The target is the host attachment protein from a Gammaproteobacteria bacterium: MTSTWIVVADACRARFFSADKPAGPLQEIKTLSNPEARLHEGDLVSDRSGRDSGRDGASHGFGNANSAKAETANRFASEVCAHLENGRHRNTFDKLYVMGSPAFLGMLRKHQSTALRNLISKEIAKDLTTRSPQRIRAQLPEYL

The starting nanobody, numbered sequentially along its chain: EVQLVESGGGLVQAGGSLRLSCVASGITVSTSLLAWYRQPPGNERDWVATIVDDITNYADSVKGRFTVSRDNAKNTLYLQMNSLEPEDTATYYCWDGKTDIWGQGTLVTVSS

A model of the two together, with the target as the first chain:
Amino acid sequence: MTSTWIVVADACRARFFSADKPAGPLQEIKTLSNPEARLHEGDLVSDRSGRDSGRDGASHGFGNANSAKAETANRFASEVCAHLENGRHRNTFDKLYVMGSPAFLGMLRKHQSTALRNLISKEIAKDLTTRSPQRIRAQLPEYL
Amino acid sequence: EVQLVESGGGLVQAGGSLRLSCVASGITVSTSLLAWYRQPPGNERDWVATIVDDITNYADSVKGRFTVSRDNAKNTLYLQMNSLEPEDTATYYCWDGKTDIWGQGTLVTVSS
């Protein structure tokens, strides 16, 4: 017997849920954190001038910060997908729903196998990582 | 035709090291989503490590002990396994995500 998995993710966090019945509630089964995403936000207090002054070139400050943030998000997307692939290979689900910002959904797609992609029933372009399981469930089809 | 051939397995004592190789044909290692999995005796296959676009990720149980890498000139994926424990005993498989093709596996046995 297989179940449906639901992942709700952004660059900072991924929350994994299962549903054992098509019209049933979500059970939260796993959370992954991206501490490096929080590190870039925390750097505002302690290290902004050091980073800017430590780099070569006149235009580095804004572009380089966006690059580092994108690389950190991309690594997290790879980690999220690795956990999904492990679940797929273990036959723990046969249907998947993915929720996240449009940008993060794009990053996730780069790290998905063809077989994993074929199990995705729907991508929902909303960042719901901070919402209750009931609010997340409300964004999904009545029958999963 | 896509083929993945693992080698480098064997018997090693706890605390030891091994390097596994996965030679690929029919795909290009540098542009592929590649991973190592392992299947302990009598158990299900479980994820070990993934590499794509030089981004590596590891299962918690091997993090800090195992390193995945590749040699694009030899079209080969590697798994360096250090500080081996008896719980690492398994058949290790190379996997390509684009084709969903597995190698035949190489057995690693870690003795106490």
């Amino acid at each position: 017997m297989t179940s449906t998995w639901i992942v709700v993710a952004d660059a900072c966090r991924a929350r994994f849920f299962s549903a054992d019945k098509p019209a049933g509630p979500l059970q939260e089964i796993k959370t992954l954190s991206n501490p490096e995403a929080r590190l870039h936000e925390g750097d505002l207090v302690s290290d902004r001038s050091g980073r800017d002054s430590g780099r070569d070139g006149a235009s580095h400050g804004f572009g380089n910060a966006n690059s580092a943030k994108a690389e950190t998000a991309n690594r997290f997307a790879s980690e999220v997908c690795a956990h999904l692939e492990n679940g797929r290979h273990r036959n723990t689900f046969d249907k998947l729903y993915v929720m996240g910002s449009p940008a993060f959904l794009g990053m996730l797609r780069k790290h998905q196998s063809t077989a994993l992609r074929n199990l995705i029933s729907k991508e929902i372009a909303k960042d719901l990582t901070t919402r209750s399981p009931q609010r997340i469930r409300a964004q999904l089809p009545e029958y999963l | 035709e896509v083929q993945l051939v693992e080698s480098g397995g064997g018997l090693v004592q706890a605390g030891g090291s091994l390097r596994l190789s996965c030679v690929a044909s029919g795909i290009t290692v540098s542009t592929s989503l590649l991973a190592w999995y392992r299947q302990p005796p009598g158990n299900e296959r479980d994820w070990v490590a993934t590499i794509v676009d030089d981004i590596t990720n590891y299962a918690d149980s091997v993090k800090g002990r195992f390193t995945v890498s590749r040699d694009n000139a030899k079209n080969t994926l590697y798994l360096q396994m250090n500080s081996l424990e008896p719980e690492d005993t398994a058949t290790y498989y190379c996997w390509d995500g684009k084709t969903d093709i597995w190698g035949q596996g190489t057995l690693v046995t870690v003795s106490s």

Every structure and binding effect described here is a computational prediction, with no measurement behind it.

## Trial 1: Position 57

The first swap, N57I in the binder's CDR2, improved predicted binding over the starting design. The asparagine had hydrogen-bonded to target S78 while resting against S78 and E79. Isoleucine gave up that bond, kept the packing and extended it to target R75, although binder V52 drew away from target H111. Arginine and glutamate have aliphatic stems beneath their charged tips, and covering those with a nonpolar side chain was probably worth more than the hydrogen bond. This design became the reference, the one on which further swaps were made and against which they were judged.

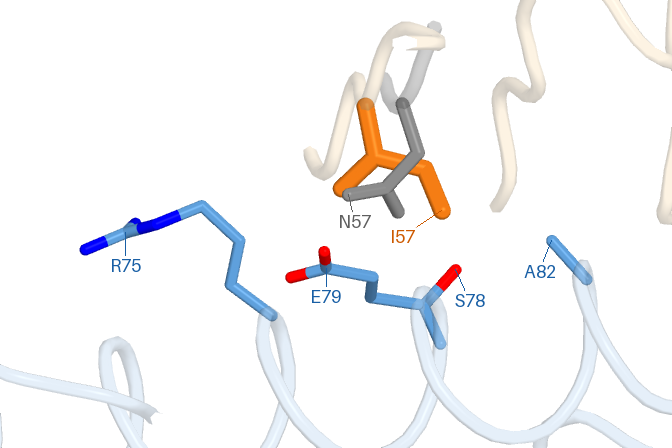
N57I beside target R75, S78, E79 and A82, with the old side chain in gray, the new one in orange and the target's residues in blue. The close-ups each come from a single predicted structure, whose polar contacts are dashed; only those that persist from model to model count as bonds in the text.

## Trial 2: Position 55

I55R, also in CDR2, was predicted to weaken binding greatly. Isoleucine had lain against target N74 and R75, whereas arginine kept only N74. Binder V52 regained target H111, but framework residues D46 and W47 lost their hydrogen bonds to target N86. A positive charge next to R75 may have been unwelcome, or the long side chain may simply have fitted worse, and the distant losses suggest that the whole binder shifted. I55 stayed.

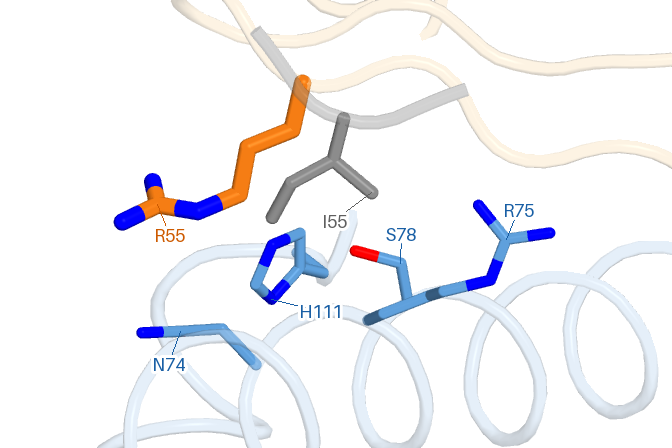
I55R with target N74, R75, S78 and H111.

## Trial 3: Positions 33 and 50

With L33A+T50S, predicted binding fell sharply, and the binder could no longer be placed reliably on the target. In the reference, L33 of CDR1 sat against target S113, while T50 of CDR2 only grazed target S78 and A82. Both swaps removed carbon atoms and could have left the binding face underfilled, but their effects could not be separated. Neither was kept.

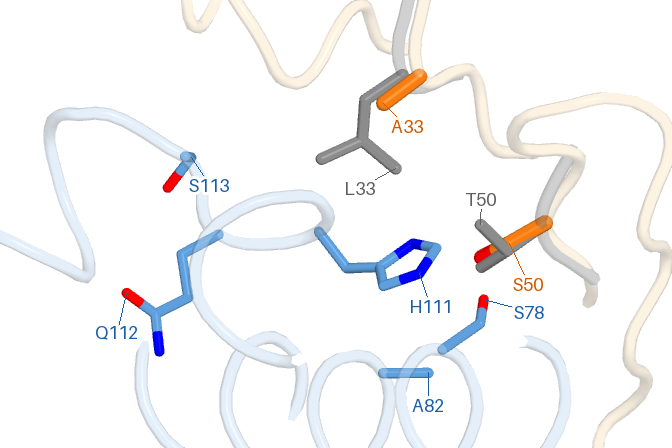
L33A+T50S with target S78, A82, H111, Q112 and S113.

## Trial 4: Position 100

The CDR3 swap D100V greatly reduced predicted binding. The aspartate had formed a salt bridge with target R88, which the uncharged valine cannot do. The variant had no trustworthy binding mode to inspect, but loss of that charge pair is the likeliest explanation. The reference retained D100.

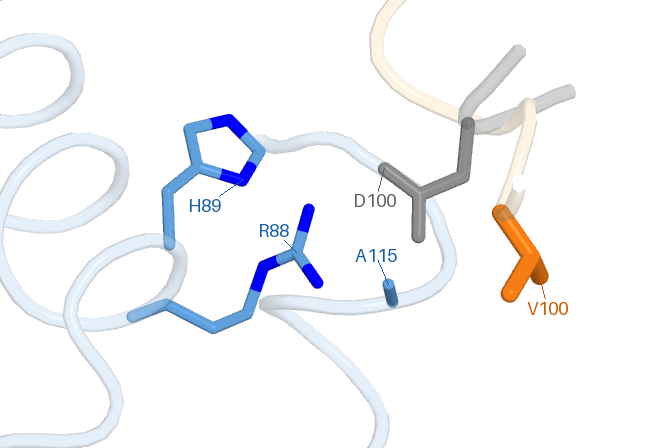
D100V laid onto the reference pose, near target R88, H89 and A115.

## Trial 5: Position 33

L33I left predicted binding essentially unchanged. Where leucine had touched target S113, isoleucine leaned on target H111. The two side chains have the same size and nonpolar character and differ in where they branch, so one contact seems to have been traded for another of similar worth. The reference kept its leucine.

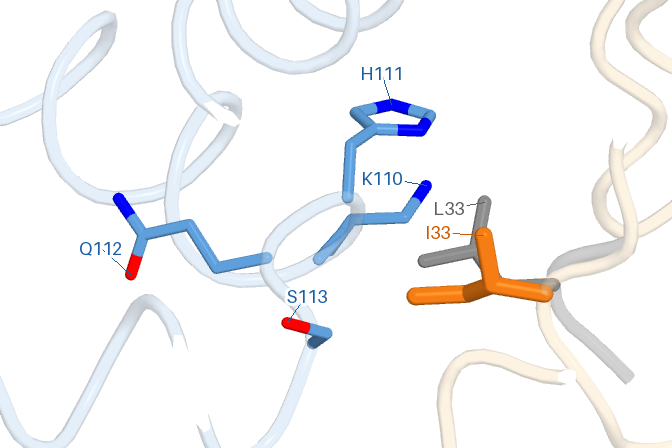
L33I alongside target K110, H111, Q112 and S113.

## Trial 6: Positions 56 and 98

For T56V+K98I, the prediction was much weaker binding. Binder T56 in CDR2 and K98 in CDR3 had only brushed target R75 and T114, respectively. In the variant each position made a backbone hydrogen bond to that same neighbor, and the backbone of binder G97 also bonded to that of T114. These added contacts do not explain the loss. Both swaps put hydrophobic side chains in place of polar ones at the rim of the interface, but the cost could not be assigned to either, and the pair was dropped.

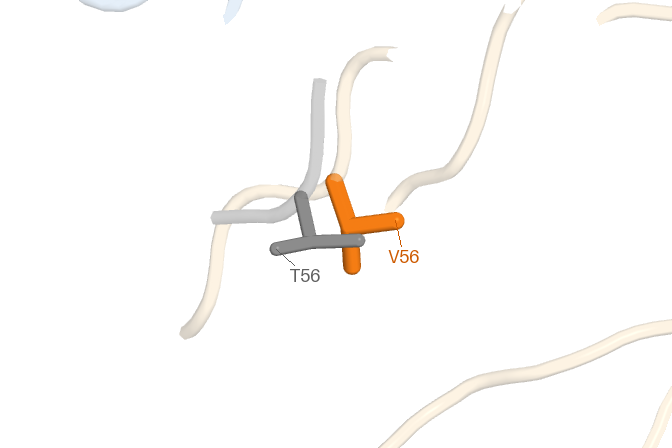
T56V, with no target residue near enough to be drawn.

## Trial 7: Position 33

Predicted binding was reduced by L33V. Like isoleucine, valine moved from target S113 to H111. Elsewhere, binder V52 met H111, G97 made its backbone bond to target T114, and D100 settled against target A115, so the new contacts alone gave no reason for a decline. Valine is one carbon smaller than leucine or isoleucine and may have filled the space less well, which would also fit the result with the alanine-containing pair. L33 remained.

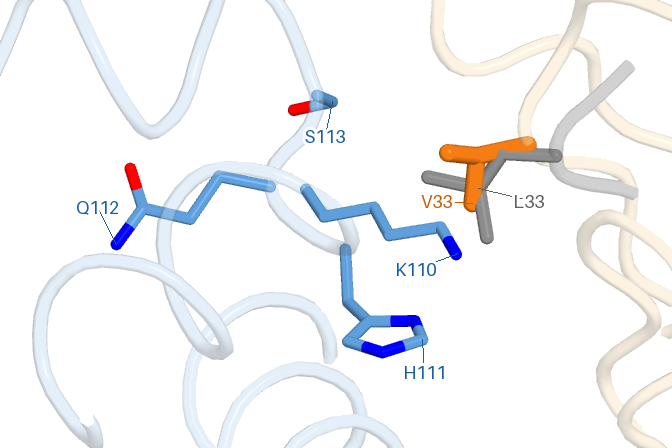
L33V next to target K110, H111, Q112 and S113.

## Trial 8: Positions 52 and 57

V52I+I57D, both in CDR2, was predicted to weaken binding severely, leaving the binder's position uncertain. V52 had been at the edge of contact with target S78 and H111, and I57 had covered target R75, S78 and E79. Aspartate would remove that nonpolar cover and bring a negative charge close to E79. This is a plausible cause, though the larger side chain at 52 could also have crowded its neighbors. The reference was unaltered.

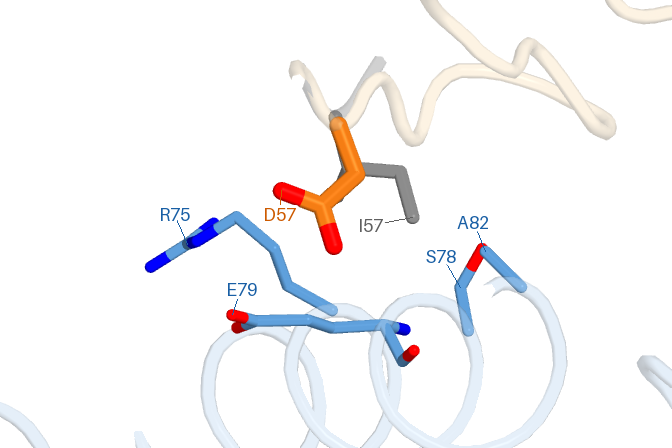
I57D laid onto the reference pose, with target R75, S78, E79 and A82.

## Trial 9: Position 100

D100H brought a large drop in predicted binding, with no dependable model of the complex. Histidine is polar and can form hydrogen bonds, but it lacks the negative charge that had paired with target R88. Taken with the valine result, this suggested that the position needed an acid and that polarity alone would not do. The swap was discarded.

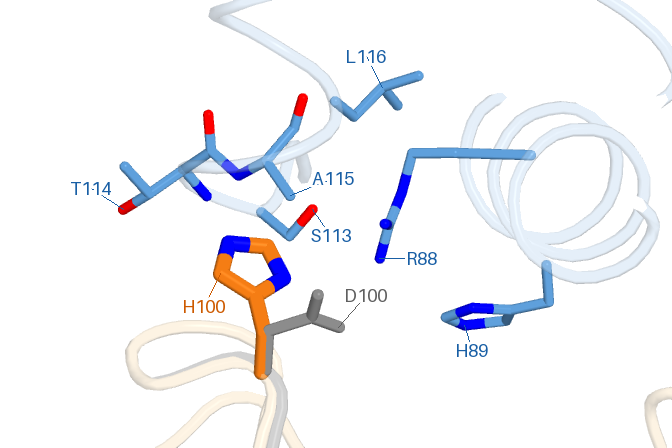
D100H laid onto the reference pose, among target R88, H89, S113, T114, A115 and L116.

## Trial 10: Positions 56 and 100

After T56Y+D100E, predicted binding was about the same as for the reference. Glutamate preserved the salt bridge to target R88, consistent with charge mattering more than exact length. Y56 made a backbone hydrogen bond to target R75, which T56 had hardly reached, and binder G97 bonded to the backbone of target T114. Both of those bonds had also appeared with T56V+K98I, so they were a poor guide to the outcome. Neither swap was carried forward from this trial.

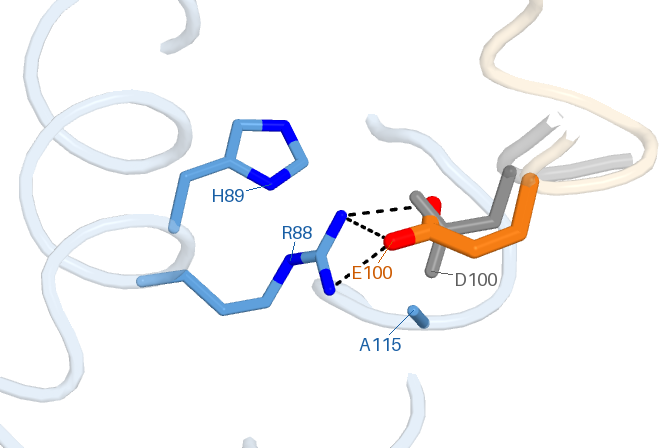
D100E near target R88, H89 and A115.

## Trial 11: Position 97

Predicted binding was far weaker with G97D in CDR3, and no convincing binding mode emerged. The glycine had sat just within reach of target S113 and T114. Having no side chain, glycine can approach another chain closely and adopt backbone angles that strain other residues. Aspartate may have taken away either advantage, while also adding a charge. G97 was retained.

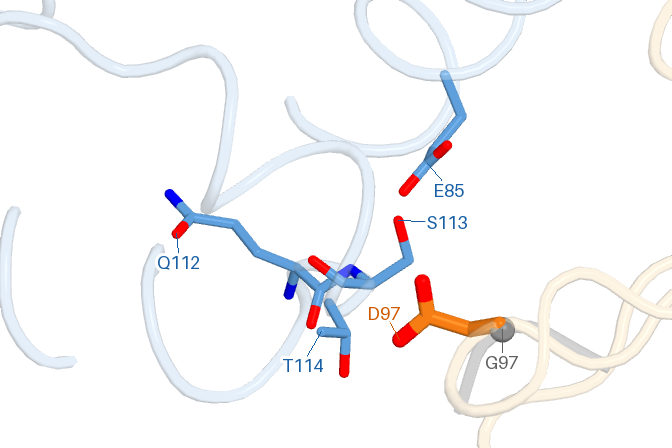
G97D laid onto the reference pose, beside target E85, Q112, S113 and T114.

## Trial 12: Positions 57 and 100

I57V+D100E was predicted to strengthen binding. Valine covered the same target residues as isoleucine, R75, S78 and E79, and glutamate maintained the salt bridge to target R88. The backbone bond between binder G97 and target T114 formed as well, though it had also occurred in variants that were no better. Both swaps preserved the chemistry of their positions while altering length, perhaps letting the two loops seat more comfortably. Neither was tested alone, so the gain belonged to the pair, and this design became the new reference.

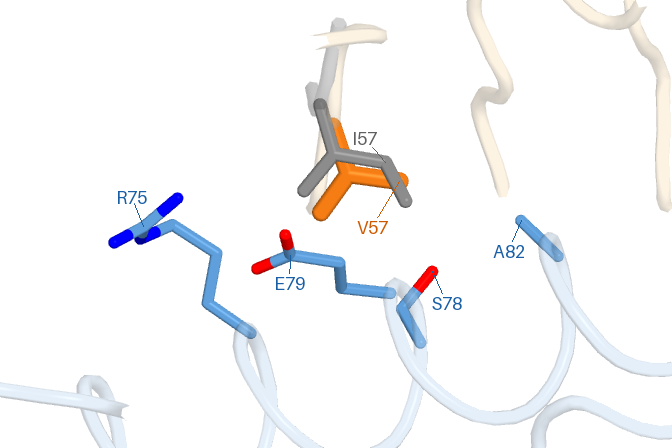
I57V with target R75, S78, E79 and A82.

## Trial 13: Position 33

Made on the new reference, L33I again left predicted binding practically unchanged. Isoleucine exchanged leucine's contact with target S113 for packing against H111 and, this time, Q112. The agreement across two backgrounds suggested that this spot accepts either shape of a leucine-sized hydrophobic group. L33 was kept.

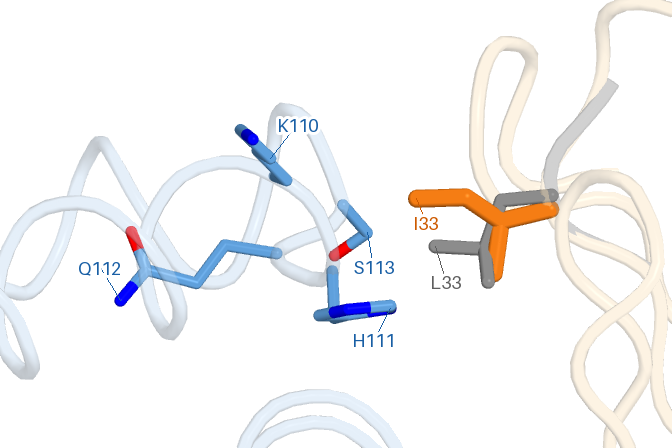
L33I on the new reference, with target K110, H111, Q112 and S113.

## Trial 14: Positions 55 and 95

I55L+W95L reduced predicted binding by a wide margin. L55 held on to target N74 but lost R75, just as arginine had. In CDR3, W95 had spanned target E85, H89 and S113, whereas leucine reached only H89. Binder L33 also lost S113, Y37 lost its hydrogen bond to H89, and G97 lost its bond to T114, while binder E44 gained a salt bridge to target R90. Removing the broad indole ring could well have loosened this cluster, but the swap at 55 may share the blame. Both original residues stayed.

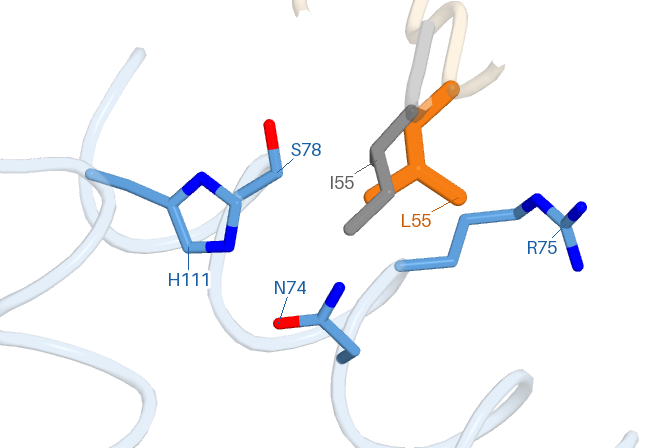
I55L facing target N74, R75, S78 and H111.

## Trial 15: Position 97

G97F was predicted to weaken binding drastically, and the binder's placement became unreliable. In the reference, the glycine was hydrogen-bonded to target T114, backbone to backbone. Since an acid and an aromatic ring had now both fared badly here, limited room or a need for glycine's flexibility explains the results better than charge does. The reference kept G97.

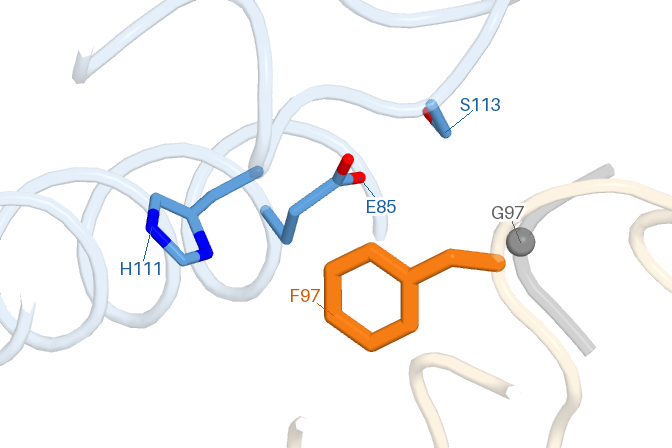
G97F with target E85, H111 and S113.

## Trial 16: Position 50

With T50D, predicted binding was greatly reduced, and the complex could not be modeled with confidence. Threonine had made only glancing contact with target S78 and A82. Neither offers a positive partner for a carboxylate, so aspartate may have been partly buried without compensation. It also lacks threonine's methyl group, as did serine in the earlier pair. T50 remained.

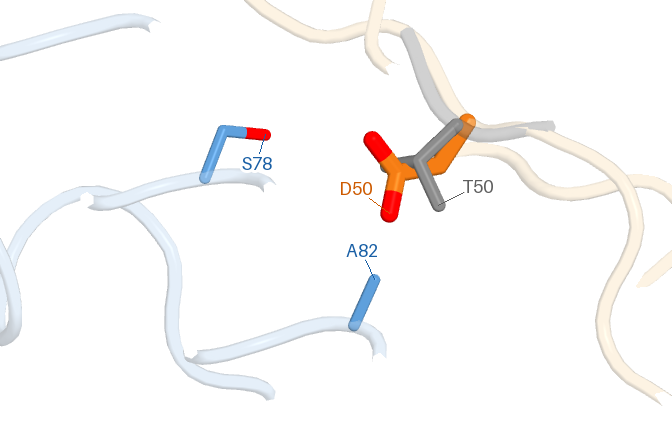
T50D laid onto the reference pose, near target S78 and A82.

## What the target wants from a binder

The best design was the one from trial 12, which differed from the start by N57V+D100E. Its predicted binding was greatly improved over the starting nanobody, and its interface was modeled with confidence.

Its sequence: EVQLVESGGGLVQAGGSLRLSCVASGITVSTSLLAWYRQPPGNERDWVATIVDDITVYADSVKGRFTVSRDNAKNTLYLQMNSLEPEDTATYYCWDGKTEIWGQGTLVTVSS

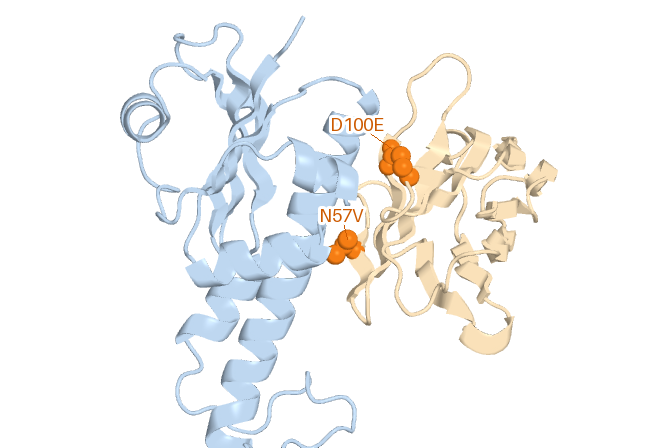
The whole final complex, with the target in pale blue, the binder in pale orange and the side chains that differ from the start as orange spheres.

The predictions favor a branched, nonpolar side chain at binder position 57, valine or isoleucine, over target R75, S78 and E79, with I55 next to it against N74 and R75. They favor an acid at 100 to pair with target R88, and glycine at 97 beside the backbone of T114. Position 33 suits leucine or isoleucine against the target's H111 to S113 stretch, and 50 is best left as threonine. W95, spanning target E85, H89 and S113, appears worth keeping, although it was only changed as part of a pair.

The framework also carried much of the modeled interface, though no swap tested it. Binder Y37 and W102 met target H89, W47 lay against A82 and N86, and D46 bonded to N86 and paired with R90.

The predictions argue against losing the negative charge at 100, adding a side chain at 97, shrinking 33, or placing arginine at 55 or aspartate at 50. Aspartate at 57 and the combination T56V+K98I also look unfavorable, on the evidence of paired swaps only. Extra contacts were no guarantee of stronger predicted binding, and the improved designs had compact nonpolar packing at 57 with the salt bridge to R88 intact.